Nanobody mutants against a DUF465 domain-containing protein

The target was a DUF465 domain-containing protein from Pseudomonadota.

Target sequence: MRMNVDTDHPAANEPMPAQMRLSILKDRHRALDRELIDLQLQPLADQLHIRRLKREKLRLRDAIEFLKDEIVPDIDA

Starting nanobody, numbered sequentially along the chain: QVQLQESGGGLEQAGDSLRLSCAASGLTFSSYGMGWFRQAPGKEREFVAYILSDGSGTYYTNSVKGRFTISRDNAKNTVYLQMNSLKPEDTAVYYCARETDIFGLVRGRLTGYWGQGTQVTVSS

Predicted complex (target, then binder):
């Protein structure tokens, strides 16, 4: 772990825009969804692992919805 | 855990090209997007480029659009940054990074795994 990244800097010249961050979260959600589909095709898949992944998928959905709400709907790109 | 190793930095002249590489180990590389960031002397670290987990989307800061290209090879667990038409303002330490914290992404903070960095120096 590197300590040089823990500072929250609003002064970063071009921070990751909200639309980009939303795209990243959606990408993670799709990748996790695909992993769950693959695991559920296996009859002896580890059920504890599947539960952890389903929980992470819910956290991603919440984070995506939160970020969408922070992007004001009436502000057009 | 996850280890990231950047390579390919060096001294170049303005207008030259350079290709950076970042090798990743200890993770399911294809499940995560990857980014390049840079820090010039006396300045804060800034975003340069980002690529989605399957390569289907790429993003660039405005000052490098059309000159830099991010790519990845998931079979080799490697992400690349092709840097064309280098300018002296591109001089910086370049870092490869993987975002691992959902809360960090929501709040615009970058927390996660970083490499040691590779120096790129561009003289006029």
């Amino acid at each position: 772990m590197r300590m040089n990244v823990d500072t929250d800097h609003p002064a970063a010249n071009e921070p990751m825009p909200a639309q980009m961050r939303l795209s990243i979260l959606k990408d993670r959600h799709r990748a996790l969804d695909r992993e769950l589909i693959d695991l559920q095709l296996q009859p002896l898949a580890d059920q504890l692992h599947i539960r952890r992944l389903k929980r992470e998928k819910l956290r991603l959905r919440d984070a995506i919805e939160f970020l969408k709400d922070e992007i004001v709907p009436d502000i057009d790109a | 855990q996850v280890q990231l190793q950047e390579s390919g930095g060096g001294l170049e002249q303005a207008g030259d090209s350079l290709r950076l590489s970042c090798a990743a180990s200890g993770l399911t590389f294809s499940s995560y997007g990857m980014g390049w960031f840079r820090q010039a002397p006396g300045k804060e670290r800034e975003f340069v480029a980002y690529i989605l987990s399957d390569g289907s989307g790429t993003y660039y800061t405005n000052s490098v659009k059309g000159r830099f290209t991010i790519s990845r090879d998931n079979a080799k667990n490697t992400v690349y940054l092709q840097m064309n038409s280098l300018k002296p303002e591109d001089t910086a330490v370049y870092y490869c990074a993987r975002e691992t914290d959902i809360f960090g992404l929501v709040r615009g903070r970058l927390t996660g795994y970083w490499g040691q960095g590779t120096q790129v120096t561009v003289s006029s």

All structures and effects on binding came from computation, not from experiment.

With binder serine 31 in CDR1 mutated to threonine, predicted binding was essentially untouched relative to the starting design, which served as the reference. Ser31 had grazed target Arg28 and Ala31, and Thr31 only grazed Ala31, so the added methyl group apparently found little to do. Elsewhere, binder Ile102 gained contact with target Arg59.

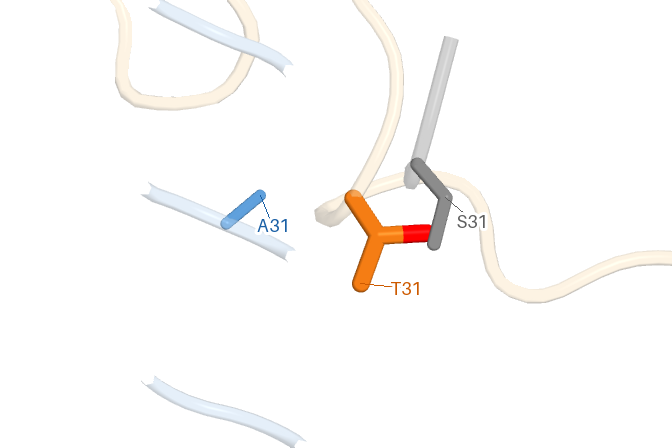
Serine 31 (gray) to threonine (orange), beside target Ala31 (blue). These views use one predicted model apiece and draw its polar contacts as dashes; a bond that most other predictions lack is treated as absent in the text.

When leucine 105 in CDR3 was changed to isoleucine, binding was expected to be comparable. Both side chains lay against target Ile24 and Leu25. The pose shifted and a backbone hydrogen bond to target Arg21 gave way to packing, but the preserved hydrophobic contact may have sufficed. Leu105 was kept.

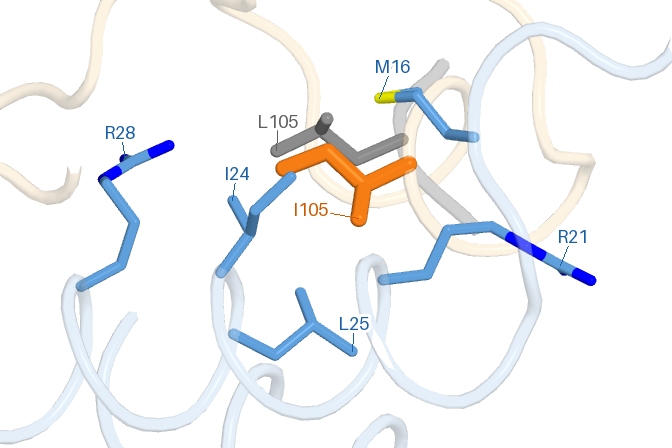
Leucine 105 to isoleucine, with target Arg21, Ile24 and Leu25.

Mutating valine 106 in CDR3 to threonine was predicted to leave the binder about as potent as the reference. In a shifted pose, the more polar Thr106 still met target Ala63, but lacked valine's contact with Phe66 and its backbone hydrogen bond to Arg21. The contacts did not explain why these losses cost so little.

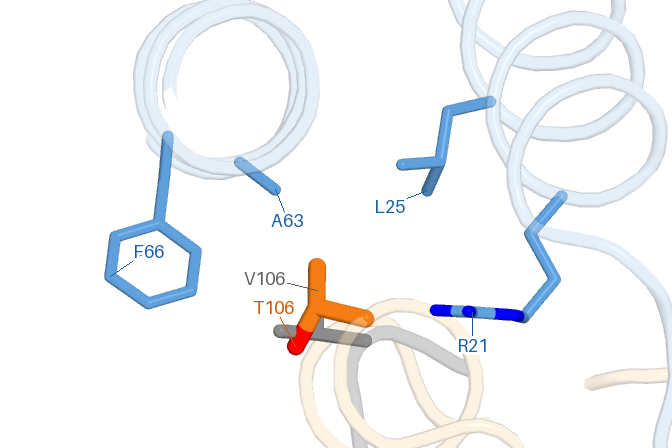
Valine 106 to threonine, with target Arg21, Ala63 and Phe66.

With valine 106 mutated to tyrosine instead, modelled binding was again much the same. Tyr106 kept the backbone bond to target Arg21, rested against Phe66 and Leu67, and hydrogen-bonded to Glu70, while giving up Ala63. The longer reach brought no evident benefit, and Val106 stayed.

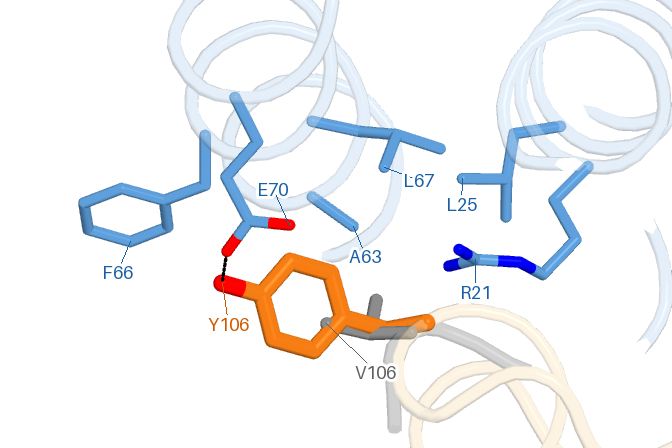
Valine 106 to tyrosine, with target Arg21, Phe66, Leu67 and Glu70.

When tyrosine 59 to arginine (CDR2) was combined with arginine 107 to tyrosine (CDR3), binding was predicted to be poorer. Tyr59 had lain against target Met20 and hydrogen-bonded to Ser23, whereas Arg107 only brushed target Arg21. Losing Tyr59 seemed the likelier cause, but the mutations were not separated and the mutant could not be placed reliably.

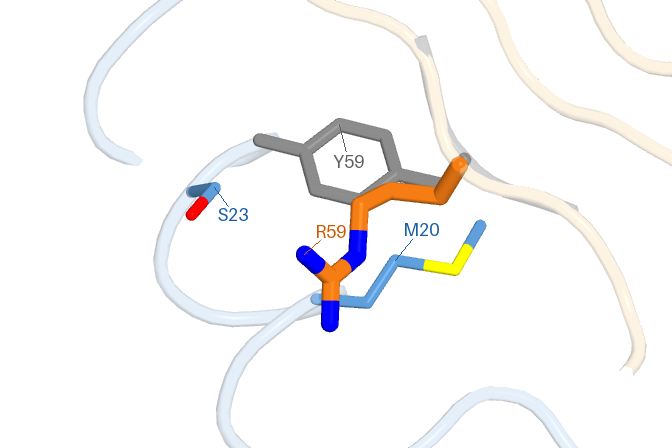
Tyrosine 59 to arginine, overlaid on the reference pose, with target Met20 and Ser23.

Changing serine 53 in CDR2 to lysine was computed to render the binder less potent. Ser53 had hydrogen-bonded to target Asp27 through both backbone and side chain. Although lysine complements aspartate in charge, it was probably too long for that close arrangement; the mutant's pose was uncertain.

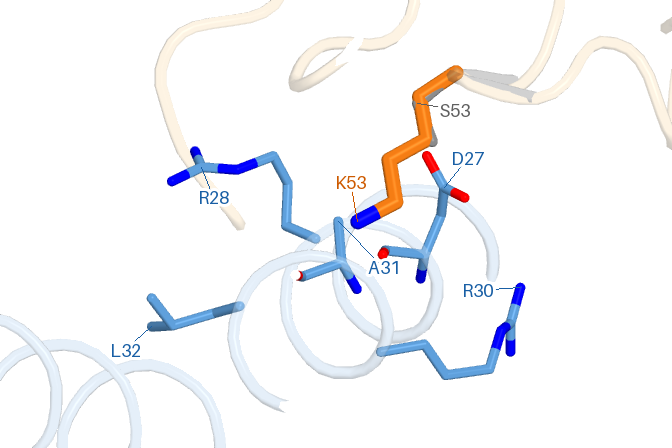
Serine 53 to lysine, overlaid on the reference pose, with target Asp27, Arg28, Arg30 and Ala31.

With leucine 52 in CDR2 mutated to aspartate, predicted binding was compromised. Leu52 had sat against target Ile24 and Asp27. No dependable pose emerged, but aspartate presumably removed hydrophobic contact while bringing one negative charge up to another.

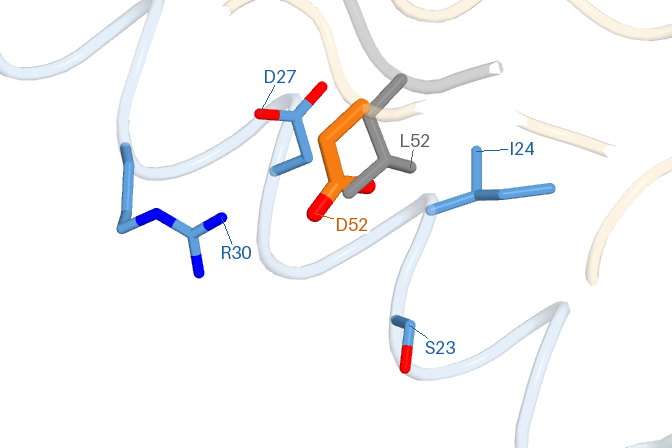
Leucine 52 to aspartate, with target Ser23, Ile24, Asp27 and Arg30.

When glycine 33 to asparagine (CDR1) was paired with leucine 52 to isoleucine, binding was expected to be weaker. Both original residues lay by target Asp27, Gly33 only just touching it. A new side chain or altered branching might have crowded this spot, although the pose was unresolved and neither mutation could be blamed alone.

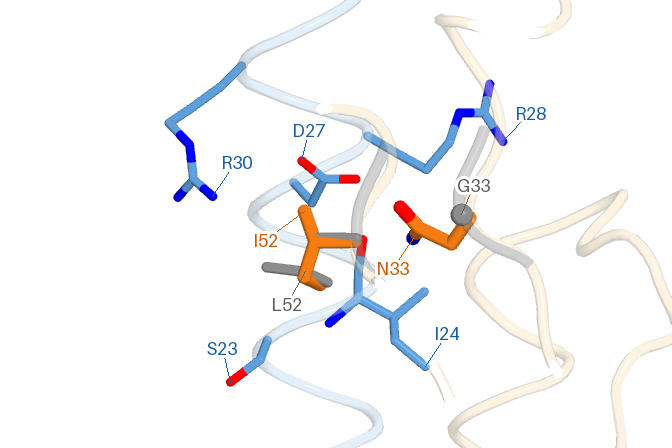
Glycine 33 to asparagine and leucine 52 to isoleucine, overlaid on the reference pose, with target Ile24, Asp27 and Arg28.

Mutating glycine 112 in CDR3 to lysine left the binder about equally potent in the predictions. Neither residue made lasting contact with the target. Binder Glu99 and Thr100 gained a salt bridge and a backbone hydrogen bond, respectively, with target Arg28, but Glu99 also approached target Asp27, perhaps cancelling the gain. The starting design remained the reference.

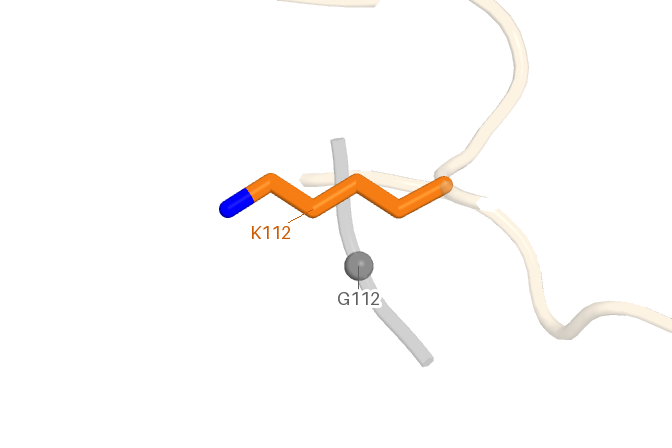
Glycine 112 to lysine, with the reference overlaid on the mutant's pose and no target residue close enough to draw.

With serine 31 mutated to histidine, computed binding was little changed. The pose moved, and the larger His31 reached target Ala31 and Glu35, hydrogen-bonding to the latter. That bond may merely have replaced bonds to water, and the mutation was not kept.

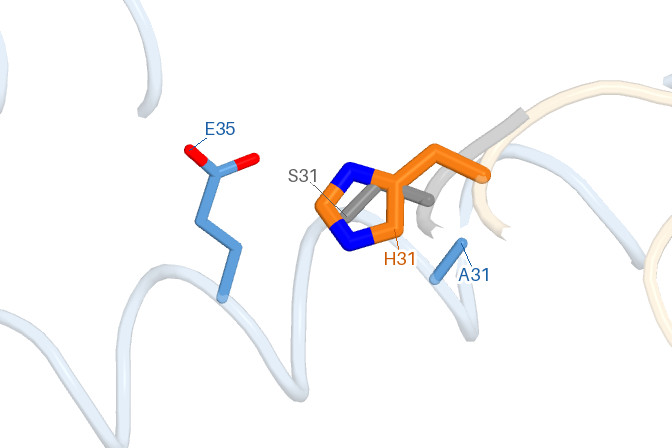
Serine 31 to histidine, with target Ala31 and Glu35.

When leucine 52 to proline was combined with leucine 110 to proline (CDR3), binding was predicted to be far poorer. Leu52 had contacted target Ile24 and Asp27, and Leu110 target Met16. The mutant had no trustworthy pose. Proline restricts the backbone and lacks an amide hydrogen, so either mutation may have distorted its loop as well as removing packing.

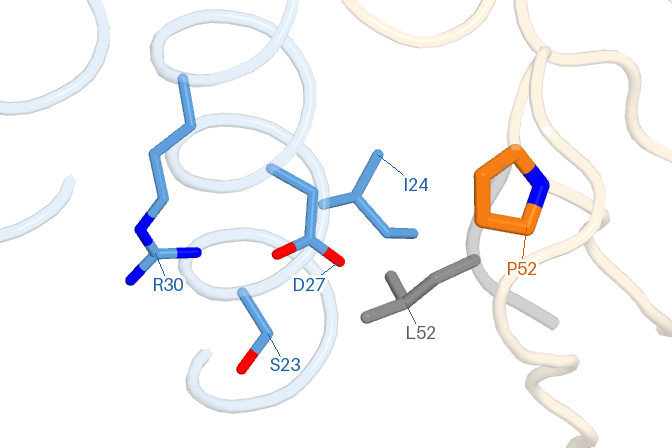
Leucine 52 to proline, with target Ser23, Ile24, Asp27 and Arg30.

Changing aspartate 54 in CDR2 to leucine was predicted to render the binder more potent than the reference. Asp54 had sat near the likewise negative target Asp27. Leu54 instead lay against target Arg34, and in the shifted pose binder Ser31 hydrogen-bonded to target Glu35. Relief of repulsion and packing along arginine's long side chain probably both helped. This mutant became the reference.

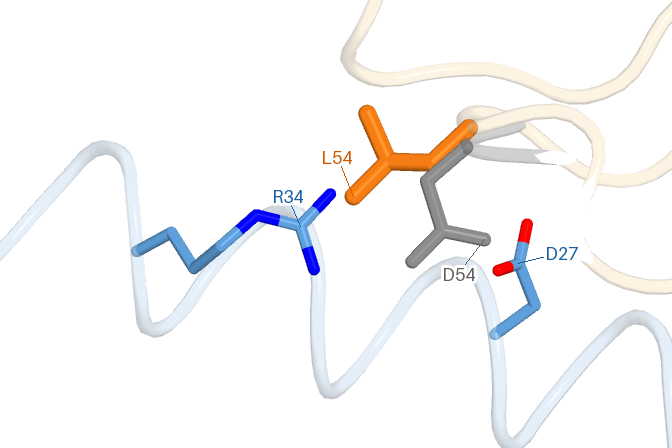
Aspartate 54 to leucine, with target Asp27 and Arg34.

With aspartate 101 in CDR3 mutated to tyrosine, modelled binding stayed about level with the new reference. Asp101 had skimmed target Arg28, and Tyr101 found no steady partner. As the pose moved, binder Tyr32 hydrogen-bonded to target Arg28 and binder Tyr113 met target Met3, while binder Leu110 left target Met16. Asp101 was retained.

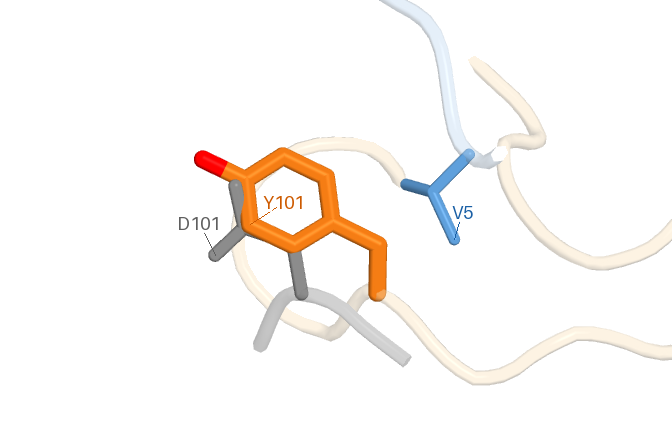
Aspartate 101 to tyrosine, with target Val5.

When serine 31 to asparagine was paired with leucine 110 to phenylalanine, binding was expected to be better. The pose shifted, and Asn31 rested on target Ala31 in place of serine's hydrogen bond to Glu35. Phe110, like leucine, contacted target Met16. Aromatic rings often pack well against methionine, but neither mutation was tested alone. Both entered the reference.

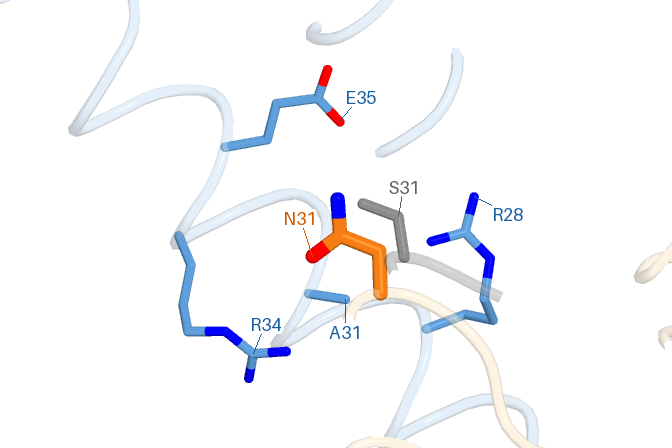
Serine 31 to asparagine, with target Arg28, Ala31, Arg34 and Glu35.

With arginine 98 in CDR3 mutated to lysine, predicted binding was compromised. The pose changed, but neither residue steadily touched the target, so the contacts offered no explanation. Arg98, which may have supported the loop's shape, was kept.

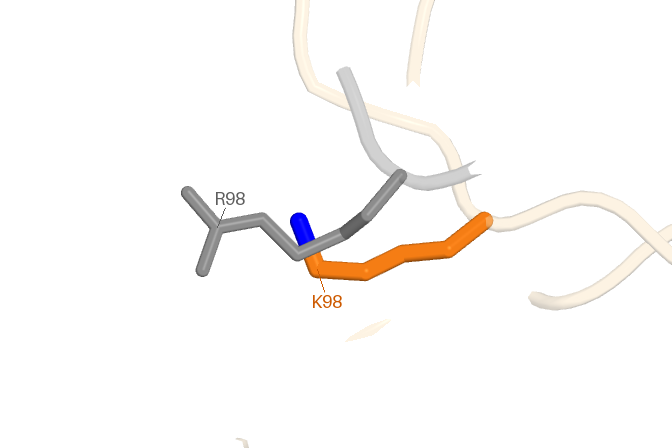
Arginine 98 to lysine, with no target residue close enough to draw.

When glutamate 99 in CDR3 was changed to phenylalanine, binding was computed to be better. Glu99 had scarcely reached target Arg28, whereas Phe99 nestled against Ile24, Leu25 and Arg28 of the target, a partly hydrophobic patch that plausibly suited a ring better than a carboxylate. In the adjusted pose, binder Phe103 met target Asp62, while binder Asn31, Tyr50 and Leu52 lost their packing against target Ala31, Met20 and Ile24, respectively. The mutation was carried forward.

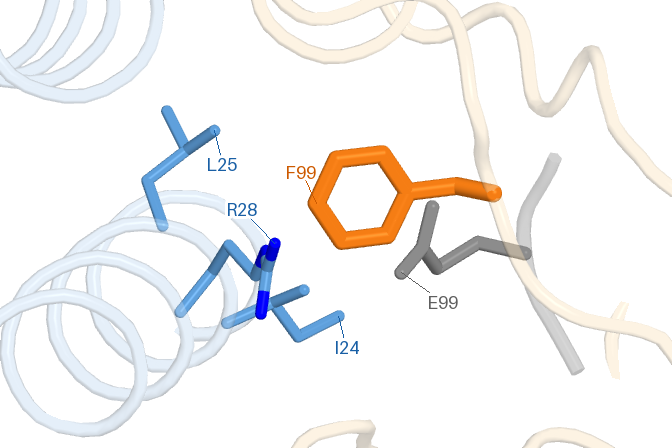
Glutamate 99 to phenylalanine, with target Ile24, Leu25 and Arg28.

The best design overall combined serine 31 to asparagine, aspartate 54 to leucine, glutamate 99 to phenylalanine and leucine 110 to phenylalanine. It was predicted to bind far better than the starting nanobody, through a confidently modelled interface.

Final sequence: QVQLQESGGGLEQAGDSLRLSCAASGLTFSNYGMGWFRQAPGKEREFVAYILSLGSGTYYTNSVKGRFTISRDNAKNTVYLQMNSLKPEDTAVYYCARFTDIFGLVRGRFTGYWGQGTQVTVSS

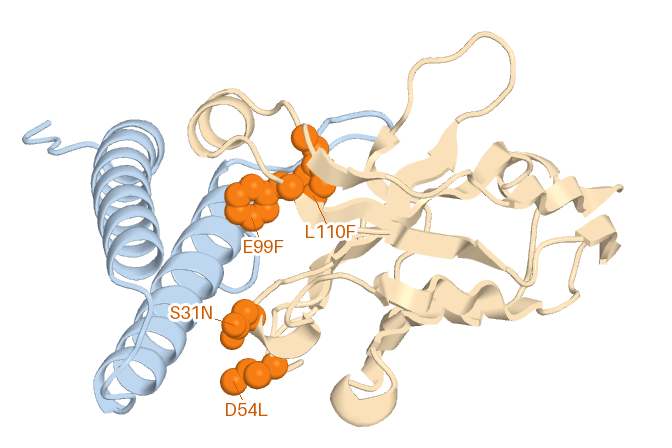
The final complex, with the target pale blue, the binder pale orange and the mutated side chains as orange spheres.

The predictions favored hydrophobic side chains along the target's surface from Met16 to Leu25. Binder Phe99 and Leu105 covered target Ile24 and Leu25, while binder Phe47, Tyr50, Tyr59 and Phe110 gathered around target Met16 and Met20. Binder Ile102, Phe103 and Val106 met the target's helical stretch from Arg59 to Phe66. Position 105 tolerated isoleucine, and 106 threonine or tyrosine, without gain.

Around target Asp27 and Arg34, the predictions favored a binder with leucine at 52, a small hydrogen-bonding serine at 53 and nonpolar leucine at 54. Binder Asn31 hydrogen-bonded to target Arg28 and Glu35 in the final model, though that position accepted several polar residues. The predictions argued against acidic side chains near target Asp27 and against lysine at binder position 53 or 98. Less directly, the double mutants warned against replacing binder Tyr59, enlarging Gly33, or putting proline at 52 and 110.